The target is a bacterial acetyltransferase.

Target sequence: MMKDLTIRPANDSDIEEIAQLFYDTVQNISNDDYSKEQINDWSSSYNNTDKWKERIDSQYFIVAEYKEQIVGFSSLAPDGYLDFMYVHKDCQRLGIARRLLEAIEKKAVLQNNHFIYSDVSITARPFFELCGYRVKKQQSRKSNNSYLTNFRMVKLLQTI

Starting binder sequence: LIEVDEDDVDFDMEALAEELANSESNFLEVPAIAKDGNPVVVAVKRILDRETGEYEYFAIVYYA

Here is the predicted structure of the unmutated complex.
Amino acid sequence: MMKDLTIRPANDSDIEEIAQLFYDTVQNISNDDYSKEQINDWSSSYNNTDKWKERIDSQYFIVAEYKEQIVGFSSLAPDGYLDFMYVHKDCQRLGIARRLLEAIEKKAVLQNNHFIYSDVSITARPFFELCGYRVKKQQSRKSNNSYLTNFRMVKLLQTI
Amino acid sequence: LIEVDEDDVDFDMEALAEELANSESNFLEVPAIAKDGNPVVVAVKRILDRETGEYEYFAIVYYA
Repeated sequence: MMKDLTIRPANDSDIEEIAQLFYDTVQNISNDDYSKEQINDWSSSYNNTDKWKERIDSQYFIVAEYKEQIVGFSSLAPDGYLDFMYVHKDCQRLGIARRLLEAIEKKAVLQNNHFIYSDVSITARPFFELCGYRVKKQQSRKSNNSYLTNFRMVKLLQTI
Repeated sequence: LIEVDEDDVDFDMEALAEELANSESNFLEVPAIAKDGNPVVVAVKRILDRETGEYEYFAIVYYA
């Protein structure tokens, strides 16, 4: 399984597949964590092609590819903001998120970020805690017609 | 890195945030002494919250 997985930079031709993976993954989130209205609001921006292009152009944006299918993606802004971390619903718990995060953290060291910080969903929080991130605060962010709870989480990177 | 609880270190967060606000950097580290007597480093980062337009500051403390 894992030896056929590759991590590579995203490009513009990946946008439709990334957007669909984002939508499908969010729609699969447990209603124990978020209501259907919250999930619909969260996923509503998936078809904004200009957003995806801007993020690919401005961030270290990577995809995890297995047998020519994108099964996950992640991104890091120049200042150390981890913007996206998504893994296909049928491929979770296979180490893909950890592989993506390792690449993100390596890039953050190379670009002299001192902290990685991210706004982490209720659903993703346990994964980030296992990877050494800690909660600094709980937030409620407006998204169209609803408010979504997330957590500002940080990890200090080793300097040099 | 071995992190130290912020409550176990006496440092002036407002002073550090002001120092960052007056600088061209979004990050600083300063030495300090933990309540257990051991040397530590206080690392502070500033970010801009695009939704509020306000700066946010957070710190991690670790043993030197």

All structures and binding effects here are model predictions, and experiments might show otherwise.

The first candidate carried E29T, in the binder's first strand, where the glutamate had no steady contact with the target. With this substitution, binding was expected to stay about level with the parent sequence. T29 packed on the target's C-terminal I160, and the binder's L1 and F27 also reached that tail, while its K45 lost contact with target Y117. Contacts with a chain end, which is often mobile, were probably worth little. The starting design remained the parent.

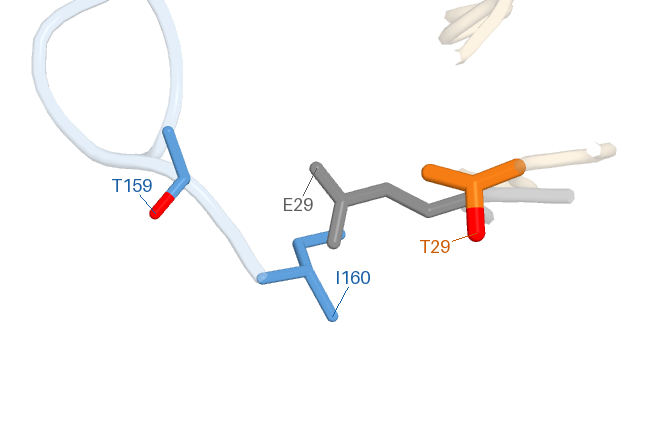
E29T near target T159 and I160, with the old side chain in gray, the new one in orange and target residues in blue. Throughout, dashed lines are the polar contacts of just the one model drawn; the description keeps to bonds found in a majority of the models.

E6P replaced a loop glutamate of the binder that formed a salt bridge with target K136. Where it was made, predicted affinity slipped, and the substitution was dropped. The complex could not be placed with confidence, so any explanation is tentative. Proline removes both the charge and the backbone NH and restricts the loop, and any of these could have mattered.

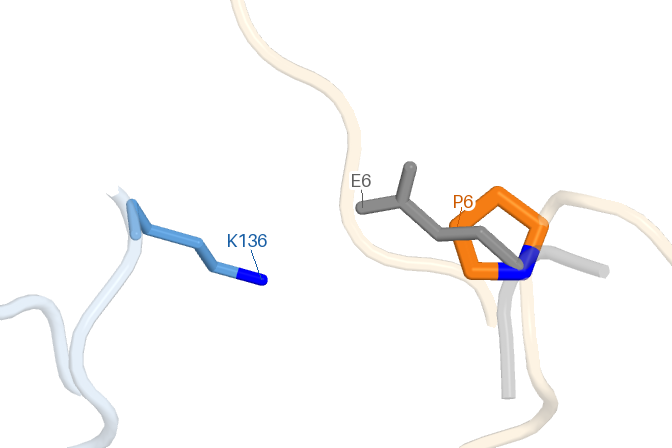
E6P, shown with target K136.

I60T fell in the binder's third strand, where the isoleucine packed against target F115, V154 and L156. For this variant, the computed strength of binding grew. T60 still packed on L156 and added a hydrogen bond to target K136, while the binder's N26 came onto F115. Threonine keeps the beta branch that suits a strand but adds a hydroxyl, which plausibly fitted a spot between hydrophobic side chains and a polar partner. The gain came despite losing the binder's E6 salt bridge and despite its K45 now lying near the like charge of K136. This candidate became the parent.

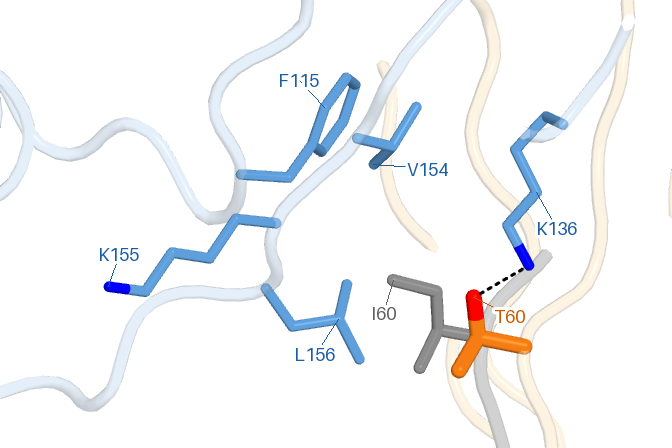
I60T among target F115, K136, V154, K155 and L156.

Next came L48E, at a binder loop leucine that only grazed target D79, Y117 and R152. The prediction showed essentially no change from the parent sequence. E48 brushed Y117 and formed no salt bridge, and small gains and losses elsewhere appeared to cancel. Neither side chain seemed engaged enough to matter, and the leucine stayed.

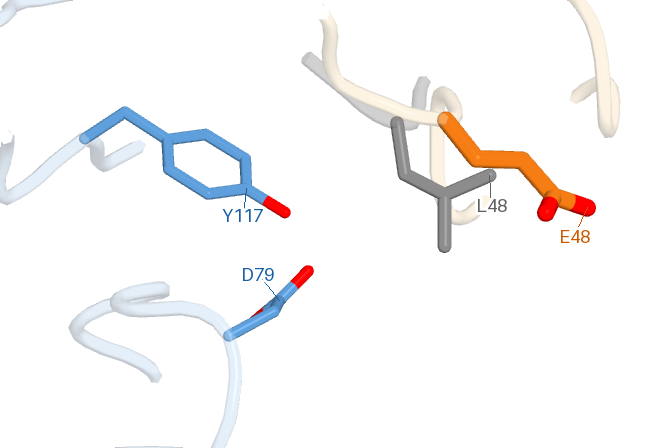
L48E beside target D79 and Y117.

K45L changed a lysine in the binder's second strand that lay across target F115, V154 and L156, with its charge close to target K136. The substitution was predicted to stabilize the complex greatly. L45 packed on the same three residues without the charge. The likely reading is that the lysine had been using its aliphatic stem as a hydrophobic contact while paying for repulsion and for holding an amine against a greasy surface. Leucine offered the packing without either cost, apparently far outweighing a lost salt bridge between binder E56 and target R152. K45L joined I60T in the parent.

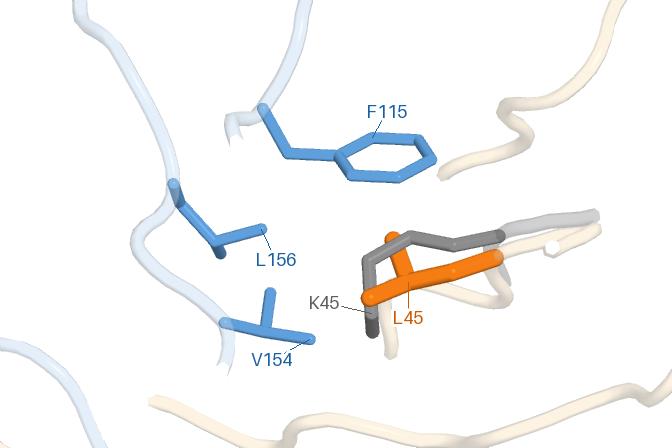
K45L against target F115, V154 and L156.

N26W and R50I were then made together in the binder's loops. N26 had packed on target F115, while R50 had formed a salt bridge with target D79, packed on Y81 and hydrogen-bonded to Y117. With both in place, binding was expected to fall far below that of the parent sequence. W26 scarcely reached F115, I50 had no steady contact, and the binder's F27 and L45 lost their packing on F115 and V154, respectively. Two parts of the interface had suffered at once, so this candidate alone could not divide the blame. Neither substitution was kept.

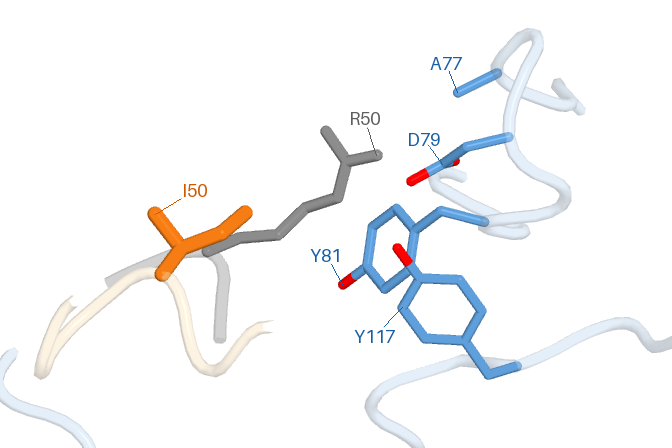
R50I, shown with target A77, D79, Y81 and Y117.

L45Y put an aromatic ring in place of the binder leucine resting on target F115, V154 and L156. Where it was made, modelled affinity was about preserved. Y45 packed on the same three residues. This patch apparently accepted either an aliphatic or an aromatic side chain without rewarding extra size, consistent with the earlier gain having come from removing the lysine's charge. The parent kept L45.

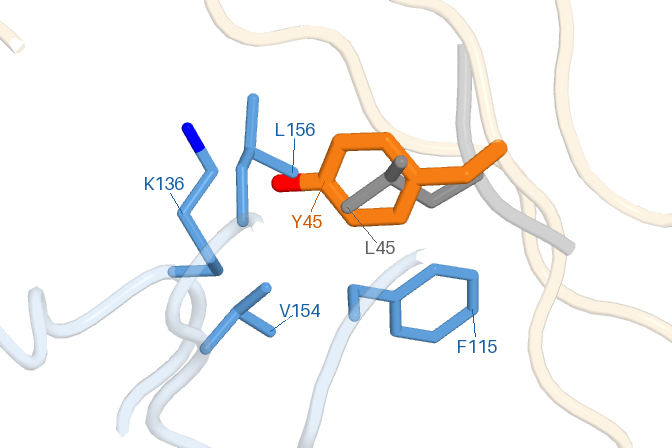
L45Y with target F115, K136, V154 and L156.

E56W replaced a binder loop glutamate that was salt-bridged to target K137. For this variant, the predicted strength of binding shrank. W56 packed on K137, but the ion pair was gone, as were the backbone hydrogen bond from binder A59 to target K136 and the contact of binder L45 with V154. A ring lying along the lysine seemed a poor exchange for the opposite charge, and its bulk may have disturbed the nearby strand. It was not carried forward.

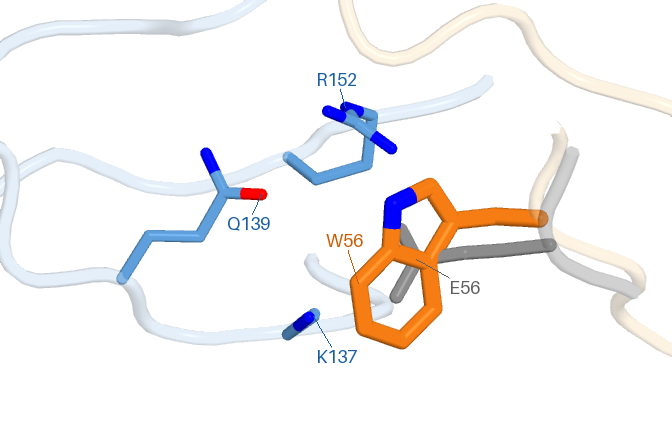
E56W near target K137, Q139 and R152.

R50I was next made alone, removing the binder arginine that engaged target D79, Y81 and Y117. The computed result was a regression from the parent sequence. I50 again found no steady partner, as might be expected of a short hydrocarbon that can neither pair with an aspartate nor donate a side-chain hydrogen bond. The loss was smaller than for the double substitution, which suggested that N26W had added a penalty of its own in that pair. R50 stayed.

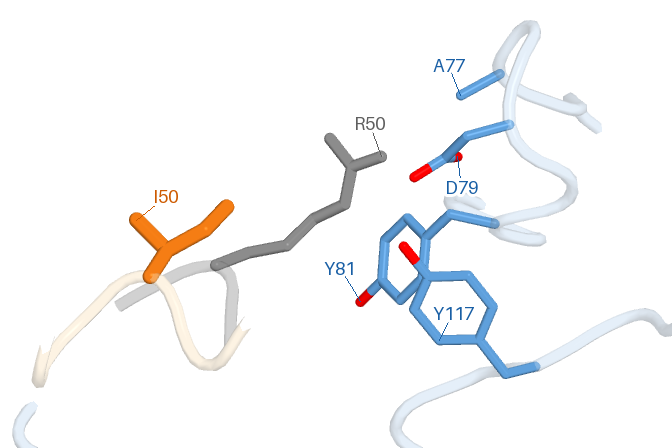
R50I beside target A77, D79, Y81 and Y117.

E56T exchanged the binder's acidic partner for target K137 for a small, neutral polar residue. This was predicted to destabilize the complex. T56 made no steady contact with the target, and no other contacts shifted. Since both a large and a small neutral residue had now fared worse, the missing charge was the simplest common explanation. The parent kept its glutamate.

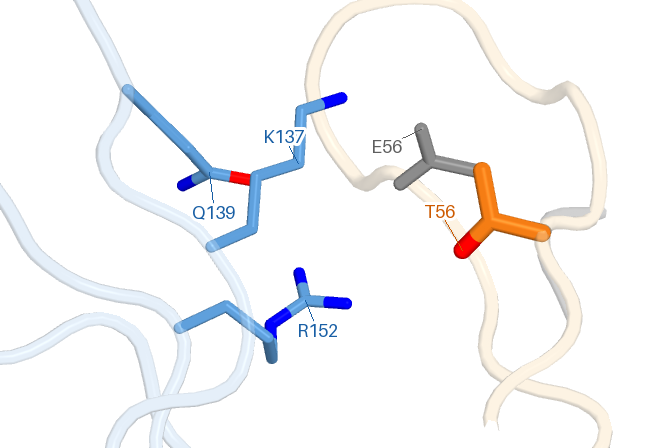
E56T with target K137, Q139 and R152.

N26Y and F58W enlarged two binder residues, the loop asparagine on target F115 and a third-strand phenylalanine packed on target K136 and K137. With the pair included, binding was expected to decrease relative to the parent sequence. W58 kept both lysine contacts and binder E56 regained its salt bridge to target R152, but Y26 made only glancing contact with F115. That echoed W26 and hinted that a large ring fitted poorly there, although neither substitution was isolated. Both were discarded.

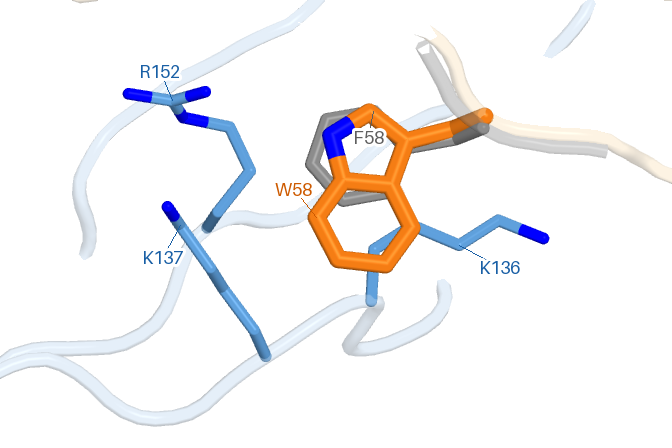
F58W against target K136, K137 and R152.

F58W was then paired with E51D, which shortened a binder loop glutamate packed on target R141; F58, as before, had rested on K136 and K137. Where these were made, predicted affinity held about steady. D51 and W58 kept their predecessors' contacts, and salt bridges appeared from binder E6 to target K136 and from binder E56 to target R152 with no evident benefit. Tryptophan therefore seemed tolerable at 58, making N26Y the likelier cause of the preceding loss, unless E51D was masking a penalty. The parent was unchanged.

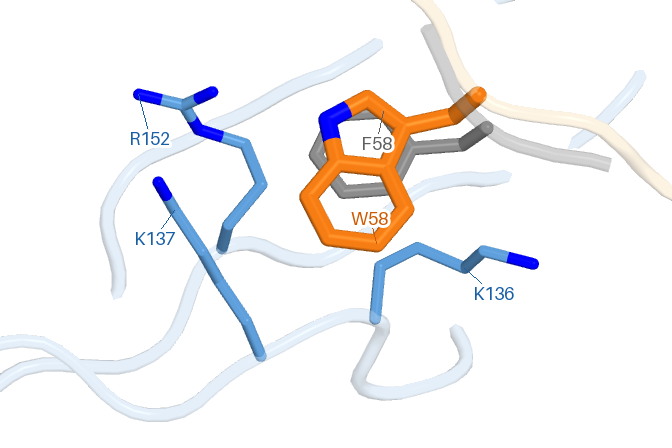
F58W alongside target K136, K137 and R152.

R46K and I47P altered adjacent residues in the loop after the binder's second strand. R46 had only skimmed target F115, whereas I47 packed on target F115, Y117 and R152. For this variant, the modelled strength of binding rose. K46 remained marginal, and P47 packed on F115 and Y117. Around them, the backbone of binder L48 gained a hydrogen bond to Y117, binder A43 packed on L156, and binder E56 paired with R152. Proline may have held the loop in a shape that presented its backbone to the target, but the two substitutions were never separated, so the credit belongs to the pair. Both entered the parent.

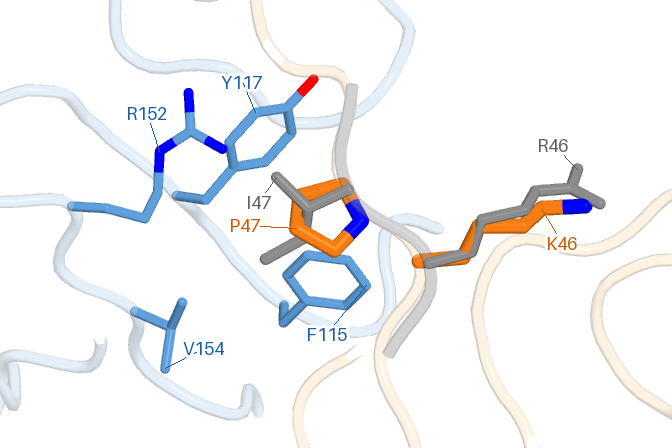
I47P and R46K, with target F115, Y117, R152 and V154.

E51Y replaced a binder glutamate that now both packed on target R141 and formed a salt bridge with it. The prediction amounted to no real change from the parent sequence. Y51 kept the packing and lost the salt bridge. An aromatic ring can sit well against arginine, and the binder's D49 offered R141 another acidic partner, so this particular charge may have been dispensable. E51 was retained.

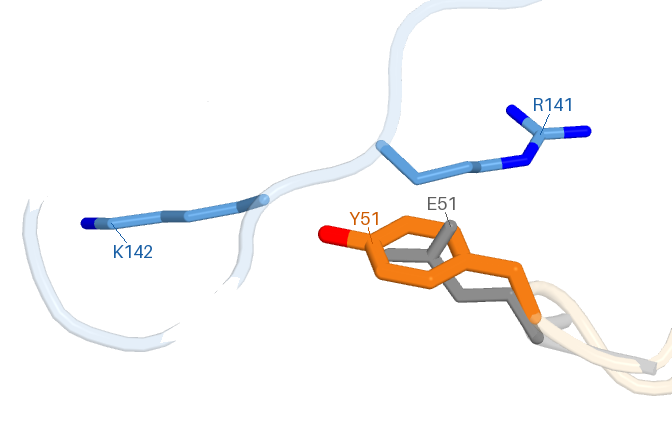
E51Y near target R141 and K142.

K46I changed the binder loop lysine that lay only just within reach of target F115. The substitution was predicted to destabilize the complex severely. I46 was equally peripheral and no other contacts changed, so the contacts do not explain the result. A beta-branched hydrophobic residue just before the proline may have strained the binder's own loop, or a long basic side chain may have been needed, but both ideas are conjecture. The lysine stayed.

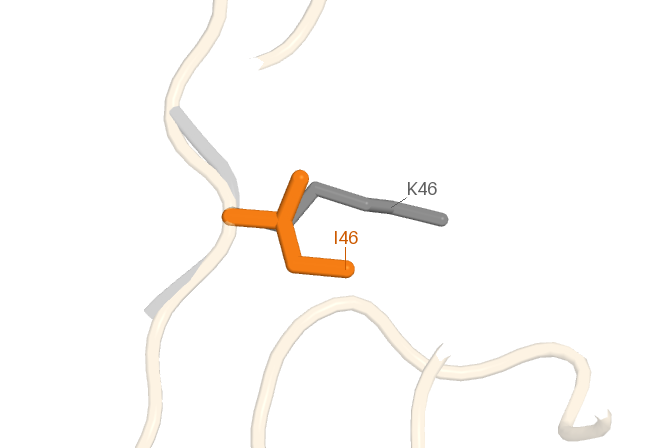
K46I, with no target residue close enough to be drawn.

F27I removed a ring in the binder's first strand that packed on target H114 and F115. With this substitution, binding was expected to remain roughly that of the parent sequence. I27 held on to H114 but no longer packed on F115. The ring's contact with F115 thus seemed expendable when another hydrophobic residue took its place. With nothing gained, F27 was kept.

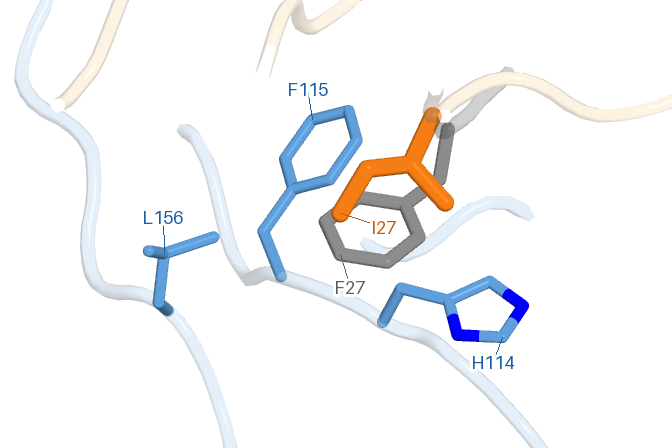
F27I beside target H114, F115 and L156.

F27E put an acid in place of that same binder phenylalanine on target H114 and F115. Where it was made, computed affinity declined. Like isoleucine, E27 packed only on H114, and a salt bridge between binder E3 and target R134 did not make up the deficit. Because isoleucine had lost the same contact without harm, the likelier cost was a carboxylate at the edge of a hydrophobic patch, or its poorer fit in the binder's strand. It was set aside.

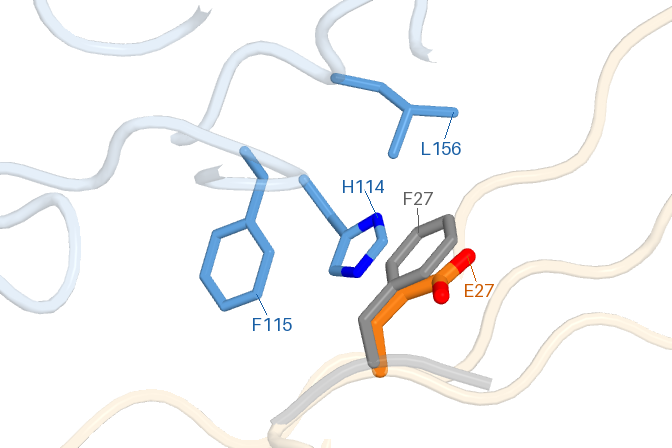
F27E with target H114, F115 and L156.

E56S shortened the binder glutamate, which in this parent bridged both target K137 and R152. For this variant, the predicted strength of binding diminished. S56 made only faint contact with R152, and both salt bridges were gone. As with tryptophan and threonine, a neutral side chain apparently could not replace an acid facing this basic surface, and the substitution was not adopted.

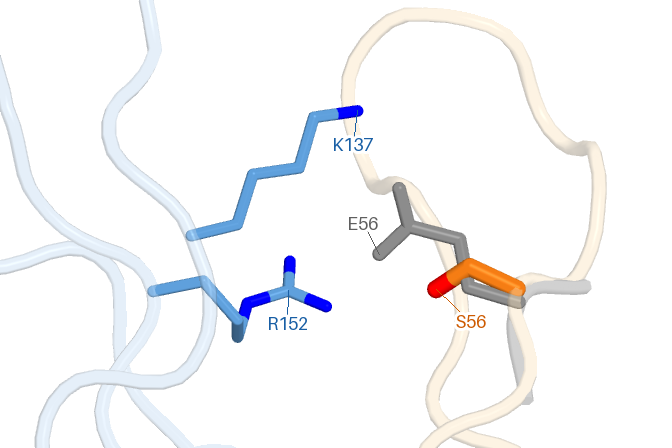
E56S near target K137 and R152.

The best design overall was the candidate that added R46K and I47P to I60T and K45L. It was predicted to bind far better than the starting design, with a confidently modelled interface.

Final binder sequence: LIEVDEDDVDFDMEALAEELANSESNFLEVPAIAKDGNPVVVAVLKPLDRETGEYEYFATVYYA

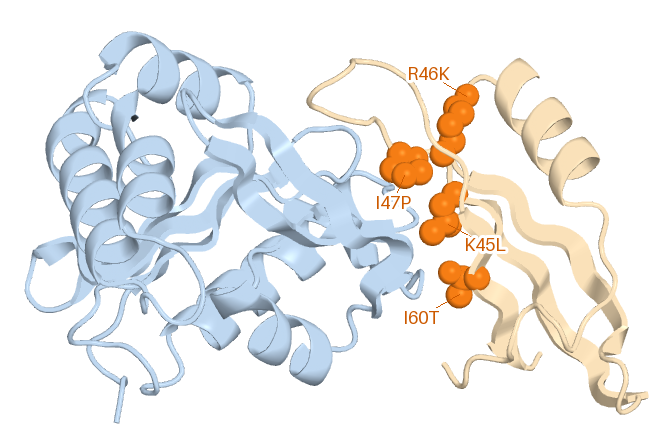
The whole final complex, with the target in pale blue, the binder in pale orange and the side chains that differ from the start as orange spheres.

Taken together, the predictions favored a binder that covered the target's F115, V154 and L156 with uncharged side chains and met the surrounding charges with their opposites. At binder position 45, that meant leucine or tyrosine rather than lysine. Position 27, at the edge of the patch, accepted phenylalanine or isoleucine but not glutamate. At 60, threonine was preferred to isoleucine, touching L156 while hydrogen-bonding to target K136, next to the backbone hydrogen bond from binder A59. K46 and P47 were favored as a pair, with the proline on target F115 and Y117.

Among the binder's charged residues, the predictions most clearly favored arginine at 50, for target D79, Y81 and Y117, and glutamate at 56, for target K137 and R152. The side chains at 29, 48 and 51 looked more forgiving, and 58 seemed to accept either phenylalanine or tryptophan. The changes to avoid were neutral residues at 56, isoleucine at 50, and isoleucine at 46 despite how little that position touched the target. Proline at 6 and large aromatics at 26 also looked unfavorable, though the first rested on an uncertain structure and the second was seen only in double substitutions.